# Antibody substitutions against a Lactobacillaceae HTH domain-containing protein

The target was an HTH domain-containing protein from Lactobacillaceae: MKNRSTQEKVLLELLTNLDTWVSGDYLARKFQVSRETIWKAINNLKNKRDYPIASRKKRGYMLHTAPY

The starting antibody Fv, with heavy (H:) and light (L:) chains each numbered sequentially, was: VH: QVQLVQSGAEVKKPGSSVKVSCKASGGTFRVYLDGWVRQAPGQGLEWVGSVIPVIDITNYARKFQGRVTITADKSSNIAYMELTSLRFEDTAVYYCARMKIPNKGNGGDGERFGLDVWGQGTTVTVSS VL: QSALTQPPSASGSPGQSVTISCTGTYNDVVDLDYISWYQQHAGKVPKLMIFEVSKRPSGVPDRFSGSKSGNTASLTVSGLQAEDEADYYCSSFNFMLLLMVFGGGTKLTVL

Computed backbone of the complex, before any changes:
């Protein structure tokens, strides 16, 4: 069974929680990686694939319908 | 059960454009992928592109990049594929199809399904 | 040429088993964990037979099975019946790229 990358795991979690803020700490704990790794995964999704992810200090990340 | 109904057959001249619609009816999931697949006469299936309508994210096969636009109208449950600068080799049946993307997961692992619902196909003939 | 390679044809007699291969090149676009198989009878729309390598949608008989070993996925049709005569396509979906690839197809003939 192939392990999914952190980036794919994050995307699926945000899709599960569409339009809801998900904290970086929660993601880091759930996937057993650093917050920096989560931040890099989010930035790749936003910048490489143009996923509509909002970032907000102390709230975390949200994949959202448009407009948000 | 979800059903996909596509717009009718089109006959087009080279250099023109075609826009095929695909209307979903019946039950739907909130998060899904609409895929577009074509099949030239006597040939195999070829992916054209996809959209995830709720977040308006698209990608296209490299050979269609710059000529294809795939969009979706969530309020009407209609997806569209527009192909411009038509060539003779674009003659094909164009299918829309849908894949459910489960929106819950454990550790980011959602189940993904293949294209389990297909439209009836739209024949596009490019002829001078 | 597709990044997924299938034999152009396969055949078997009623009651036998037939296996159709689908071999991927390792690259950024093919994800062998998300191989699907489609059946297409002449003049009909494709039908999903297998997804995620080995899972069957509701309504697909269990004589259709899928597996994977190394870089090759396989569709096995056991207890071959006349109505199994069709074209079979494997397909890979890459969720991170929203990218799909189809194999060239295999024409299955029931002798």
């Amino acid at each position: 069974m192939k392990n999914r990358s952190t980036q794919e795991k994050v995307l699926l979690e945000l899709l599960t929680n569409l339009d809801t803020w998900v904290s970086g700490d929660y993601l880091a704990r759930k996937f057993q990686v650093s917050r920096e790794t989560i931040w890099k995964a989010i930035n790749n999704l936003k910048n490489k694939r143009d996923y509509p992810i909002a970032s907000r200090k102390k709230r975390g990340y949200m994949l959202h319908t448009a407009p948000y | 059960q979800v059903q996909l109904v596509q717009s009718g057959a089109e006959v087009k001249k080279p250099g023109s454009s075609v826009k095929v619609s695909c209307k979903a009816s019946g039950g739907t999931f909130r998060v899904y992928l609409d895929g577009w697949v074509r099949q030239a006469p006597g040939q195999g299936l070829e992916w054209v592109g996809s959209v995830i309508p709720v977040i308006d994210i698209t990608n296209y096969a490299r050979k269609f990049q710059g000529r294809v636009t795939i969009t979706a109208d969530k309020s009407s449950n209609i997806a569209y594929m527009e192909l411009t600068s038509l060539r003779f080799e674009d003659t094909a049946v164009y299918y829309c199809a849908r894949m459910k993307i489960p929106n819950k997961g454990n550790g980011g692992d959602g189940e993904r399904f293949g294209l389990d619902v297909w439209g009836q196909g739209t024949t596009v003939t490019v002829s001078s | 040429q597709s990044a997924l390679t299938q034999p152009p044809s396969a055949s078997g007699s009623p009651g036998q088993s037939v296996t159709i291969s689908c071999t991927g090149t390792y690259n950024d676009v093919v994800d062998l964990d998300y191989i699907s198989w489609y059946q297409q009878h002449a003049g009909k729309v494709p039908k999903l037979m297998i997804f995620e390598v080995s899972k069957r949608p509701s309504g697909v008989p269990d004589r259709f099975s899928g597996s994977k070993s190394g870089n090759t996925a396989s569709l096995t049709v056991s207890g071959l019946q006349a109505e199994d005569e069709a074209d079979y396509y494997c397909s890979s979906f890459n969720f991170m790229l929203l990218l799909m690839v189809f194999g060239g197809g295999t024409k299955l003939t029931v002798l």

All structures and binding effects described here were computed, not measured.

## Design 1: H:Val31 and H:Asp109

With alanine in place of H:Val31 and proline in place of H:Asp109, predicted affinity held steady. Alanine gave up valine's faint contact with target Leu15 and Leu18, while proline grazed target Glu13 and Thr16. H:Lys104 left Thr16. The starting antibody remained the working design.

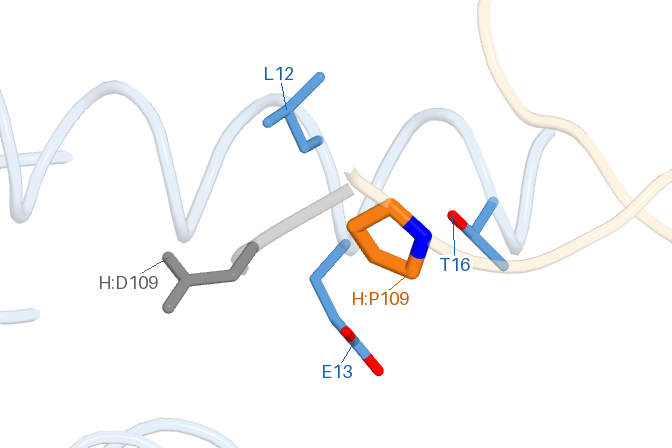
Proline (orange) in place of H:Asp109 (gray, overlaid on the new pose), with target Leu12, Glu13 and Thr16 (blue). In every panel, a dashed line is a polar contact in that particular model; a bond that most other predictions lack is treated as absent in the text.

## Design 2: H:Ile57 and H:Asp109

With arginine in place of H:Ile57 and valine in place of H:Asp109, modelled recognition matched the working design. Arginine preserved the packing against target Tyr51 and hydrogen-bonded to the backbone of target Arg49. Valine, like aspartate, found no stable partner. Hydrogen bonds also appeared elsewhere, but H:Lys104 lost target Thr16. Neither substitution was kept.

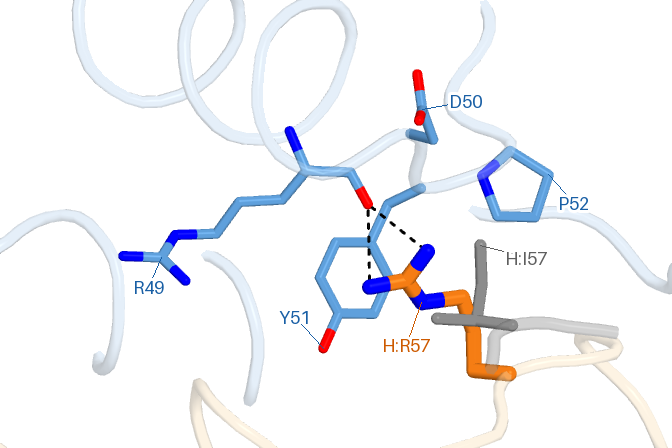
Arginine in place of H:Ile57, with target Arg49, Asp50, Tyr51 and Pro52.

## Design 3: H:Asp109

Tyrosine in place of H:Asp109 was a neutral change for predicted binding and was not adopted. Unlike aspartate, it rested against target Thr16, but this CDR-H3 position seemed to matter little.

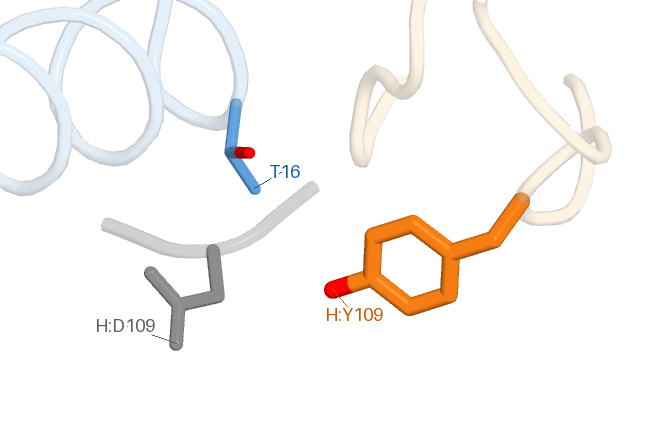
Tyrosine in place of H:Asp109, overlaid on the new pose, with target Thr16.

## Design 4: H:Val54

With lysine in place of H:Val54, computed affinity rose. In CDR-H2, valine's packing against target Leu18 gave way to a backbone-to-backbone hydrogen bond with target Ala66. That bond did not involve lysine's charge, so the benefit may have come from how the loop settled. This became the working design.

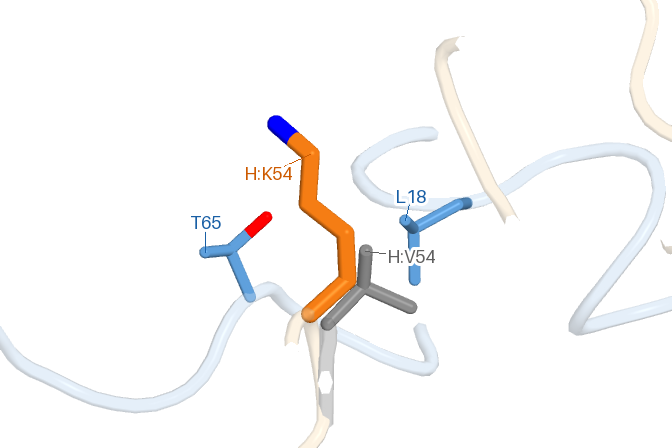
Lysine in place of H:Val54, with target Leu18 and Thr65.

## Design 5: L:Tyr34

With asparagine in place of L:Tyr34, predicted recognition was about equal to that of the working design. The shorter CDR-L1 side chain lost tyrosine's packing against target Arg4, while H:Pro102 and H:Asn103 let go of target Leu12 and Leu15, respectively. These contacts appeared dispensable here, though tyrosine stayed.

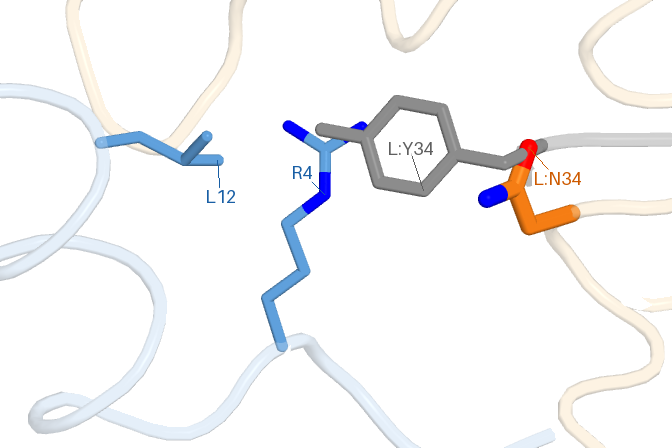
Asparagine in place of L:Tyr34, with target Arg4 and Leu12.

## Design 6: H:Ile55 and L:Leu97

Serine in place of H:Ile55, together with tryptophan in place of L:Leu97, was a setback for predicted binding. Isoleucine had nestled against target Tyr51, Pro52 and Leu63; serine only brushed Pro52, His64 and Thr65. Tryptophan made fuller contact with target Arg49 than leucine had, but the pose shifted and CDR-H3 lost contacts with target Leu15 and Asn17. Uncovering a hydrophobic patch was a plausible cost, though neither substitution was isolated. Both were dropped.

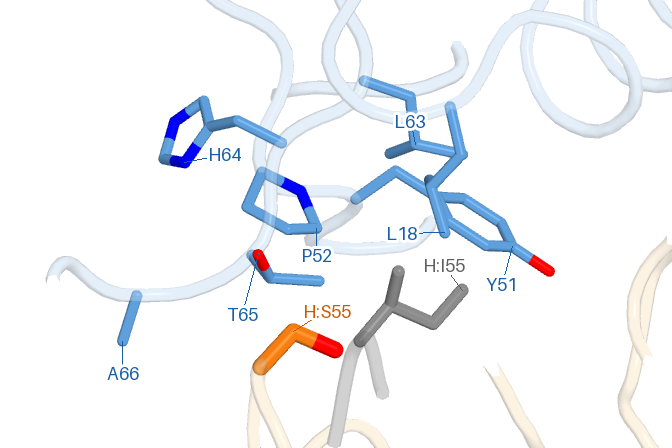
Serine in place of H:Ile55, with nearby target residues including Tyr51, Pro52 and Leu63.

## Design 7: L:Tyr34 and L:Leu98

With aspartate in place of L:Tyr34 and tyrosine in place of L:Leu98, modelled affinity fell. Aspartate lost contact with target Arg4 despite their opposite charges. The new tyrosine packed against and hydrogen-bonded to target Tyr51, which leucine had only skimmed. H:Arg112 formed a salt bridge with target Glu8 but approached the like-charged Arg4. Design 5 had tolerated similar contact losses, so the cause remained unclear. The pair was discarded.

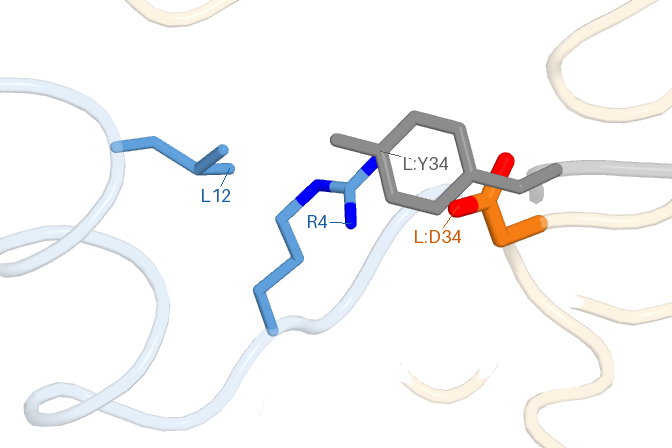
Aspartate in place of L:Tyr34, with target Arg4 and Leu12.

## Design 8: H:Ile55 and H:Pro102

With valine in place of both H:Ile55 and H:Pro102, predicted recognition improved over the working design. H:Val55, smaller but still hydrophobic, retained target Tyr51, Pro52 and Leu63. H:Val102 traded proline's packing against target Leu12 for a glancing contact with Thr16.

The pose shifted: H:Lys74 reached target Thr65, H:Arg112 paired with target Glu8 near Arg4, and other CDR-H3 contacts with target Leu15 and Thr16 disappeared. Neither valine could be credited alone, and both entered the working design.

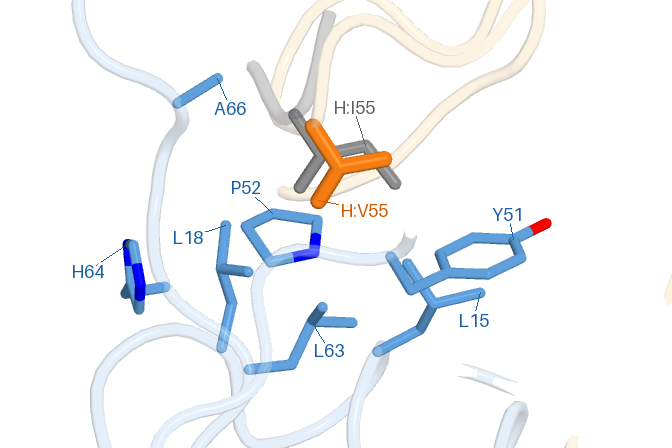
Valine in place of H:Ile55, with nearby target residues including Leu15, Tyr51, Pro52 and Leu63.

## Design 9: L:Phe95

Leucine in place of L:Phe95 made little difference to predicted binding and was not retained. This CDR-L3 residue kept target Glu8 and Leu11 but lost Leu12 and Leu15, and H:Arg112 also left Leu12. A smaller hydrophobic side chain apparently covered enough of this target helix.

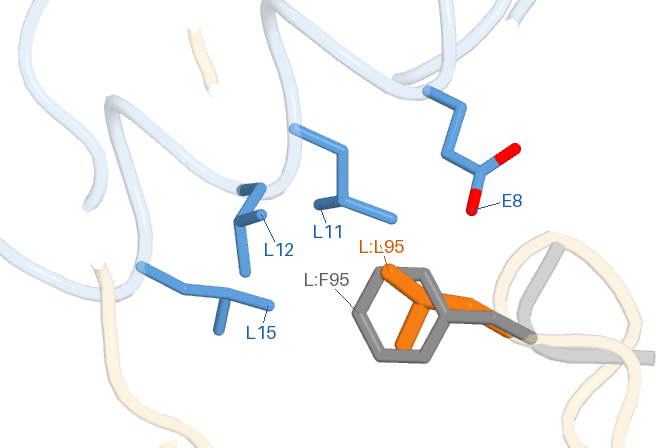
Leucine in place of L:Phe95, with target Glu8, Leu11, Leu12 and Leu15.

## Design 10: H:Val55 and H:Arg112

With isoleucine in place of H:Val55 and glutamine in place of H:Arg112, computed affinity dropped. Isoleucine kept valine's partners, but H:Ile57 lost target Asp50. Glutamine relieved the like-charge approach to target Arg4, yet surrendered the Glu8 salt bridge and Leu12 packing, only grazing these residues. Losing a firm hold on Glu8 may have hurt, although the isoleucine could also have contributed. Neither was carried forward.

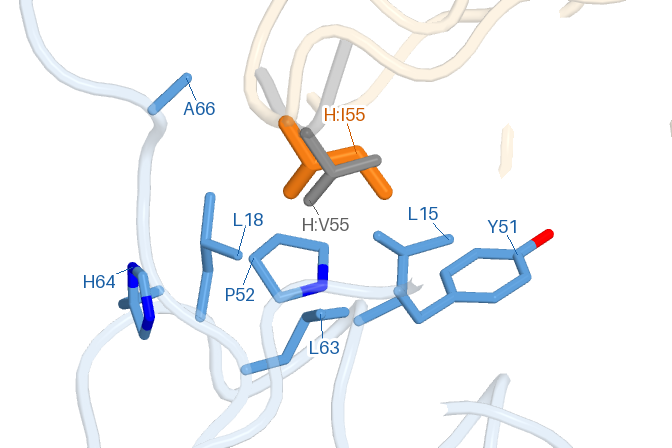
Isoleucine in place of H:Val55, with nearby target residues including Leu15, Tyr51, Pro52 and Leu63.

## Design 11: H:Ile57

With leucine in place of H:Ile57, predicted recognition was far poorer than in the working design. Both isomers lay against target Asp50 and Tyr51. Elsewhere, H:Lys74 lost target Thr65 and the L:Met96 backbone gained a hydrogen bond to target Arg49. These changes did not explain so large a decline. Isoleucine stayed.

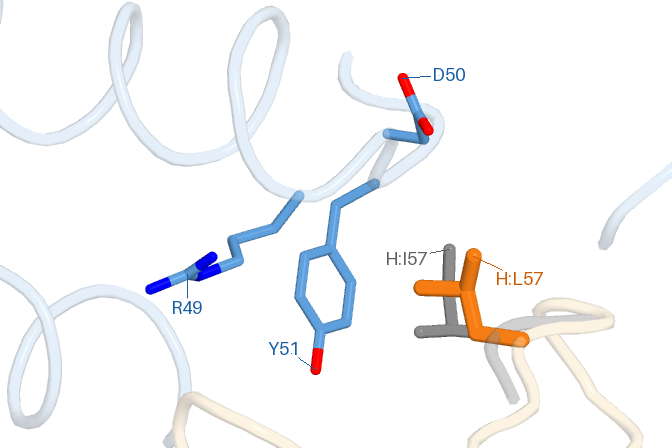
Leucine in place of H:Ile57, with target Arg49, Asp50 and Tyr51.

## Design 12: H:Ile57

Valine in place of H:Ile57 was neutral for modelled binding and was not kept. It held target Tyr51 but lost Asp50. Valine shares isoleucine's branching near the backbone, which might suit this site. However, arginine had been tolerated in Design 2's different background, so such branching was no strict requirement.

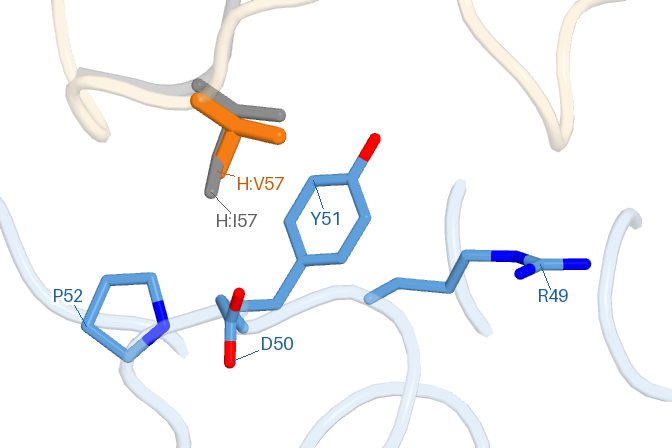
Valine in place of H:Ile57, with target Arg49, Asp50, Tyr51 and Pro52.

## Design 13: H:Val31

With tryptophan in place of H:Val31, predicted affinity fell sharply. Valine in CDR-H1 had sat against target Leu15, whereas the variant could not be placed reliably on the target. The bulky ring may not have fitted, but its contacts were unknown. Valine remained.

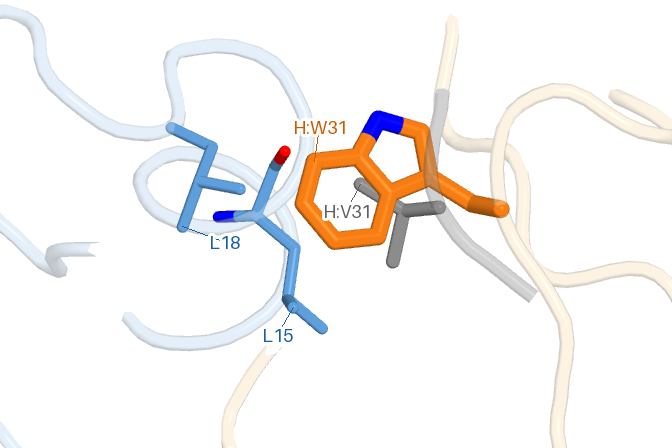
Tryptophan in place of H:Val31, with target Leu15 and Leu18.

## Design 14: L:Leu98

With threonine in place of L:Leu98, computed recognition was poorer than in the working design. Leucine had lightly touched target Tyr51; threonine hydrogen-bonded to target Arg4 in a different pose. Leucine may have supported the original arrangement despite its slight contact, and it was retained.

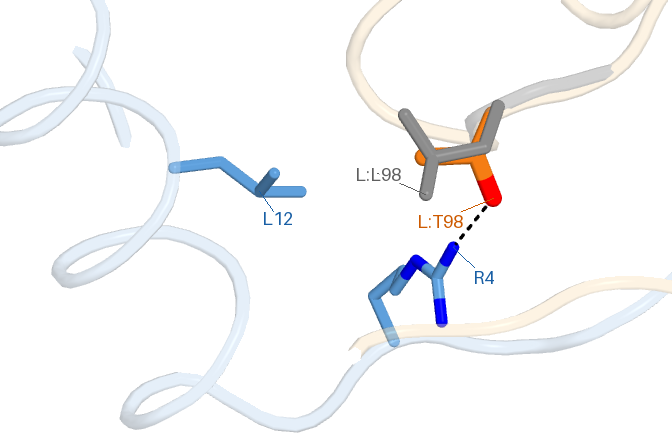
Threonine in place of L:Leu98, overlaid on the new pose, with target Arg4 and Leu12.

## Design 15: H:Arg112

Tyrosine in place of H:Arg112 was a large improvement for predicted binding. A hydrogen bond to target Glu8 replaced arginine's salt bridge and Leu12 packing, and the like-charge approach to target Arg4 vanished. H:Ile52 also gained target Leu15, and the L:Met96 backbone bonded to target Arg49. Tyrosine probably succeeded by engaging Glu8 without repelling Arg4, whereas the equally uncharged glutamine of Design 10 had hardly engaged it. This became the working design.

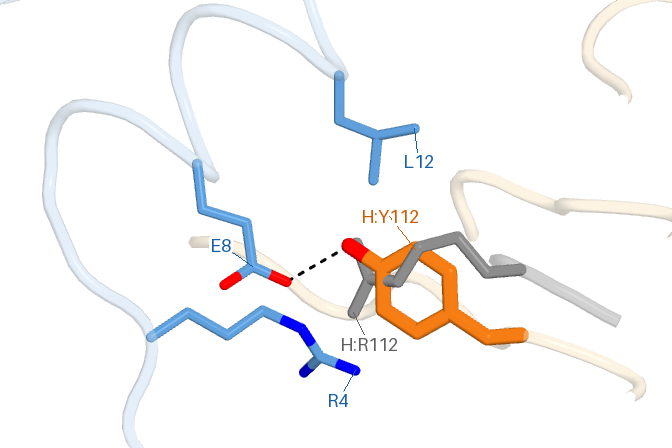
Tyrosine in place of H:Arg112, with target Arg4, Glu8 and Leu12.

## Design 16: H:Gly110

With serine in place of H:Gly110, modelled affinity declined. Glycine's backbone had hydrogen-bonded to target Arg4. Serine instead contacted target Leu12 and hydrogen-bonded to Thr16, while the H:Gly107 backbone reached target Lys30. Glycine's flexibility may have let CDR-H3 adopt a better shape, and it was kept.

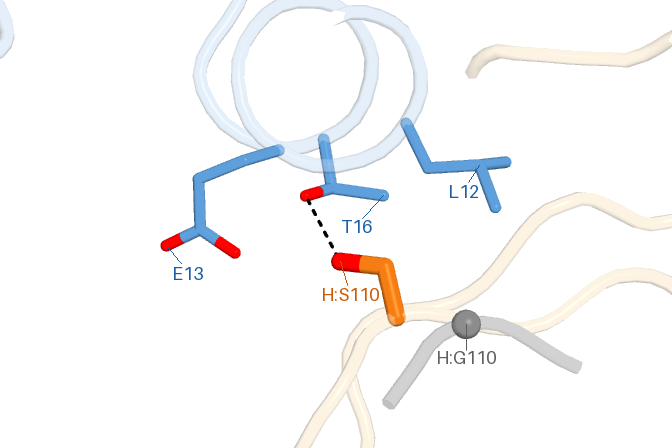
Serine in place of H:Gly110, overlaid on the new pose, with target Leu12, Glu13 and Thr16.

## The final antibody and the target's preferences

Design 15 was the best overall, with a confidently modelled interface and far better predicted binding than the start. It carried H:Lys54, H:Val55, H:Val102 and H:Tyr112: VH: QVQLVQSGAEVKKPGSSVKVSCKASGGTFRVYLDGWVRQAPGQGLEWVGSVIPKVDITNYARKFQGRVTITADKSSNIAYMELTSLRFEDTAVYYCARMKIVNKGNGGDGEYFGLDVWGQGTTVTVSS VL: QSALTQPPSASGSPGQSVTISCTGTYNDVVDLDYISWYQQHAGKVPKLMIFEVSKRPSGVPDRFSGSKSGNTASLTVSGLQAEDEADYYCSSFNFMLLLMVFGGGTKLTVL

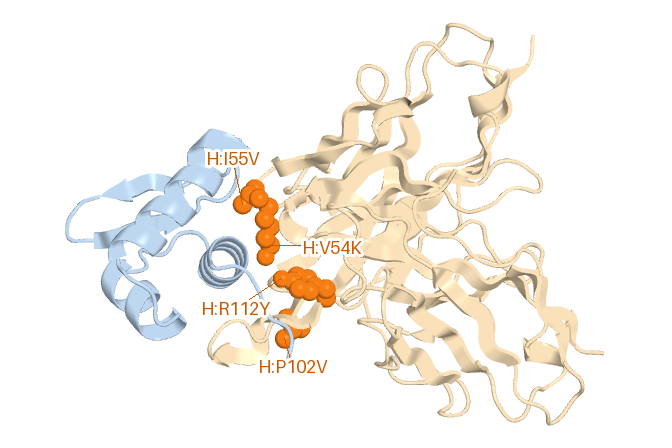
The final complex, with the target pale blue, the antibody pale orange and the changed side chains as orange spheres.

The predictions favored compact hydrophobic side chains over target Leu15, Tyr51, Pro52 and Leu63, supplied by H:Val31, H:Ile52, H:Val55 and either isoleucine or valine at H:57. Nearby, H:Lys54 and the framework residues H:Ala72 and H:Lys74 hydrogen-bonded to the target's tail at Ala66 and Tyr68.

Along the target's first helix, the favored design placed hydrophobic L:Phe95 and L:Met96 against Leu11 and polar H:Asn103 against Glu13 and Thr16. The clearest gain came from an uncharged hydrogen-bond donor, tyrosine, at H:112 facing target Glu8, while glycine was preferred at H:110 beside target Arg4.

The predictions argued against tryptophan at H:31, leucine at H:57, serine at H:110, threonine at L:98 and probably positive charge near target Arg4. Serine at H:55 was suspect but never tested alone. An added contact was not enough to favor a design, particularly when the pose or an existing anchor changed with it.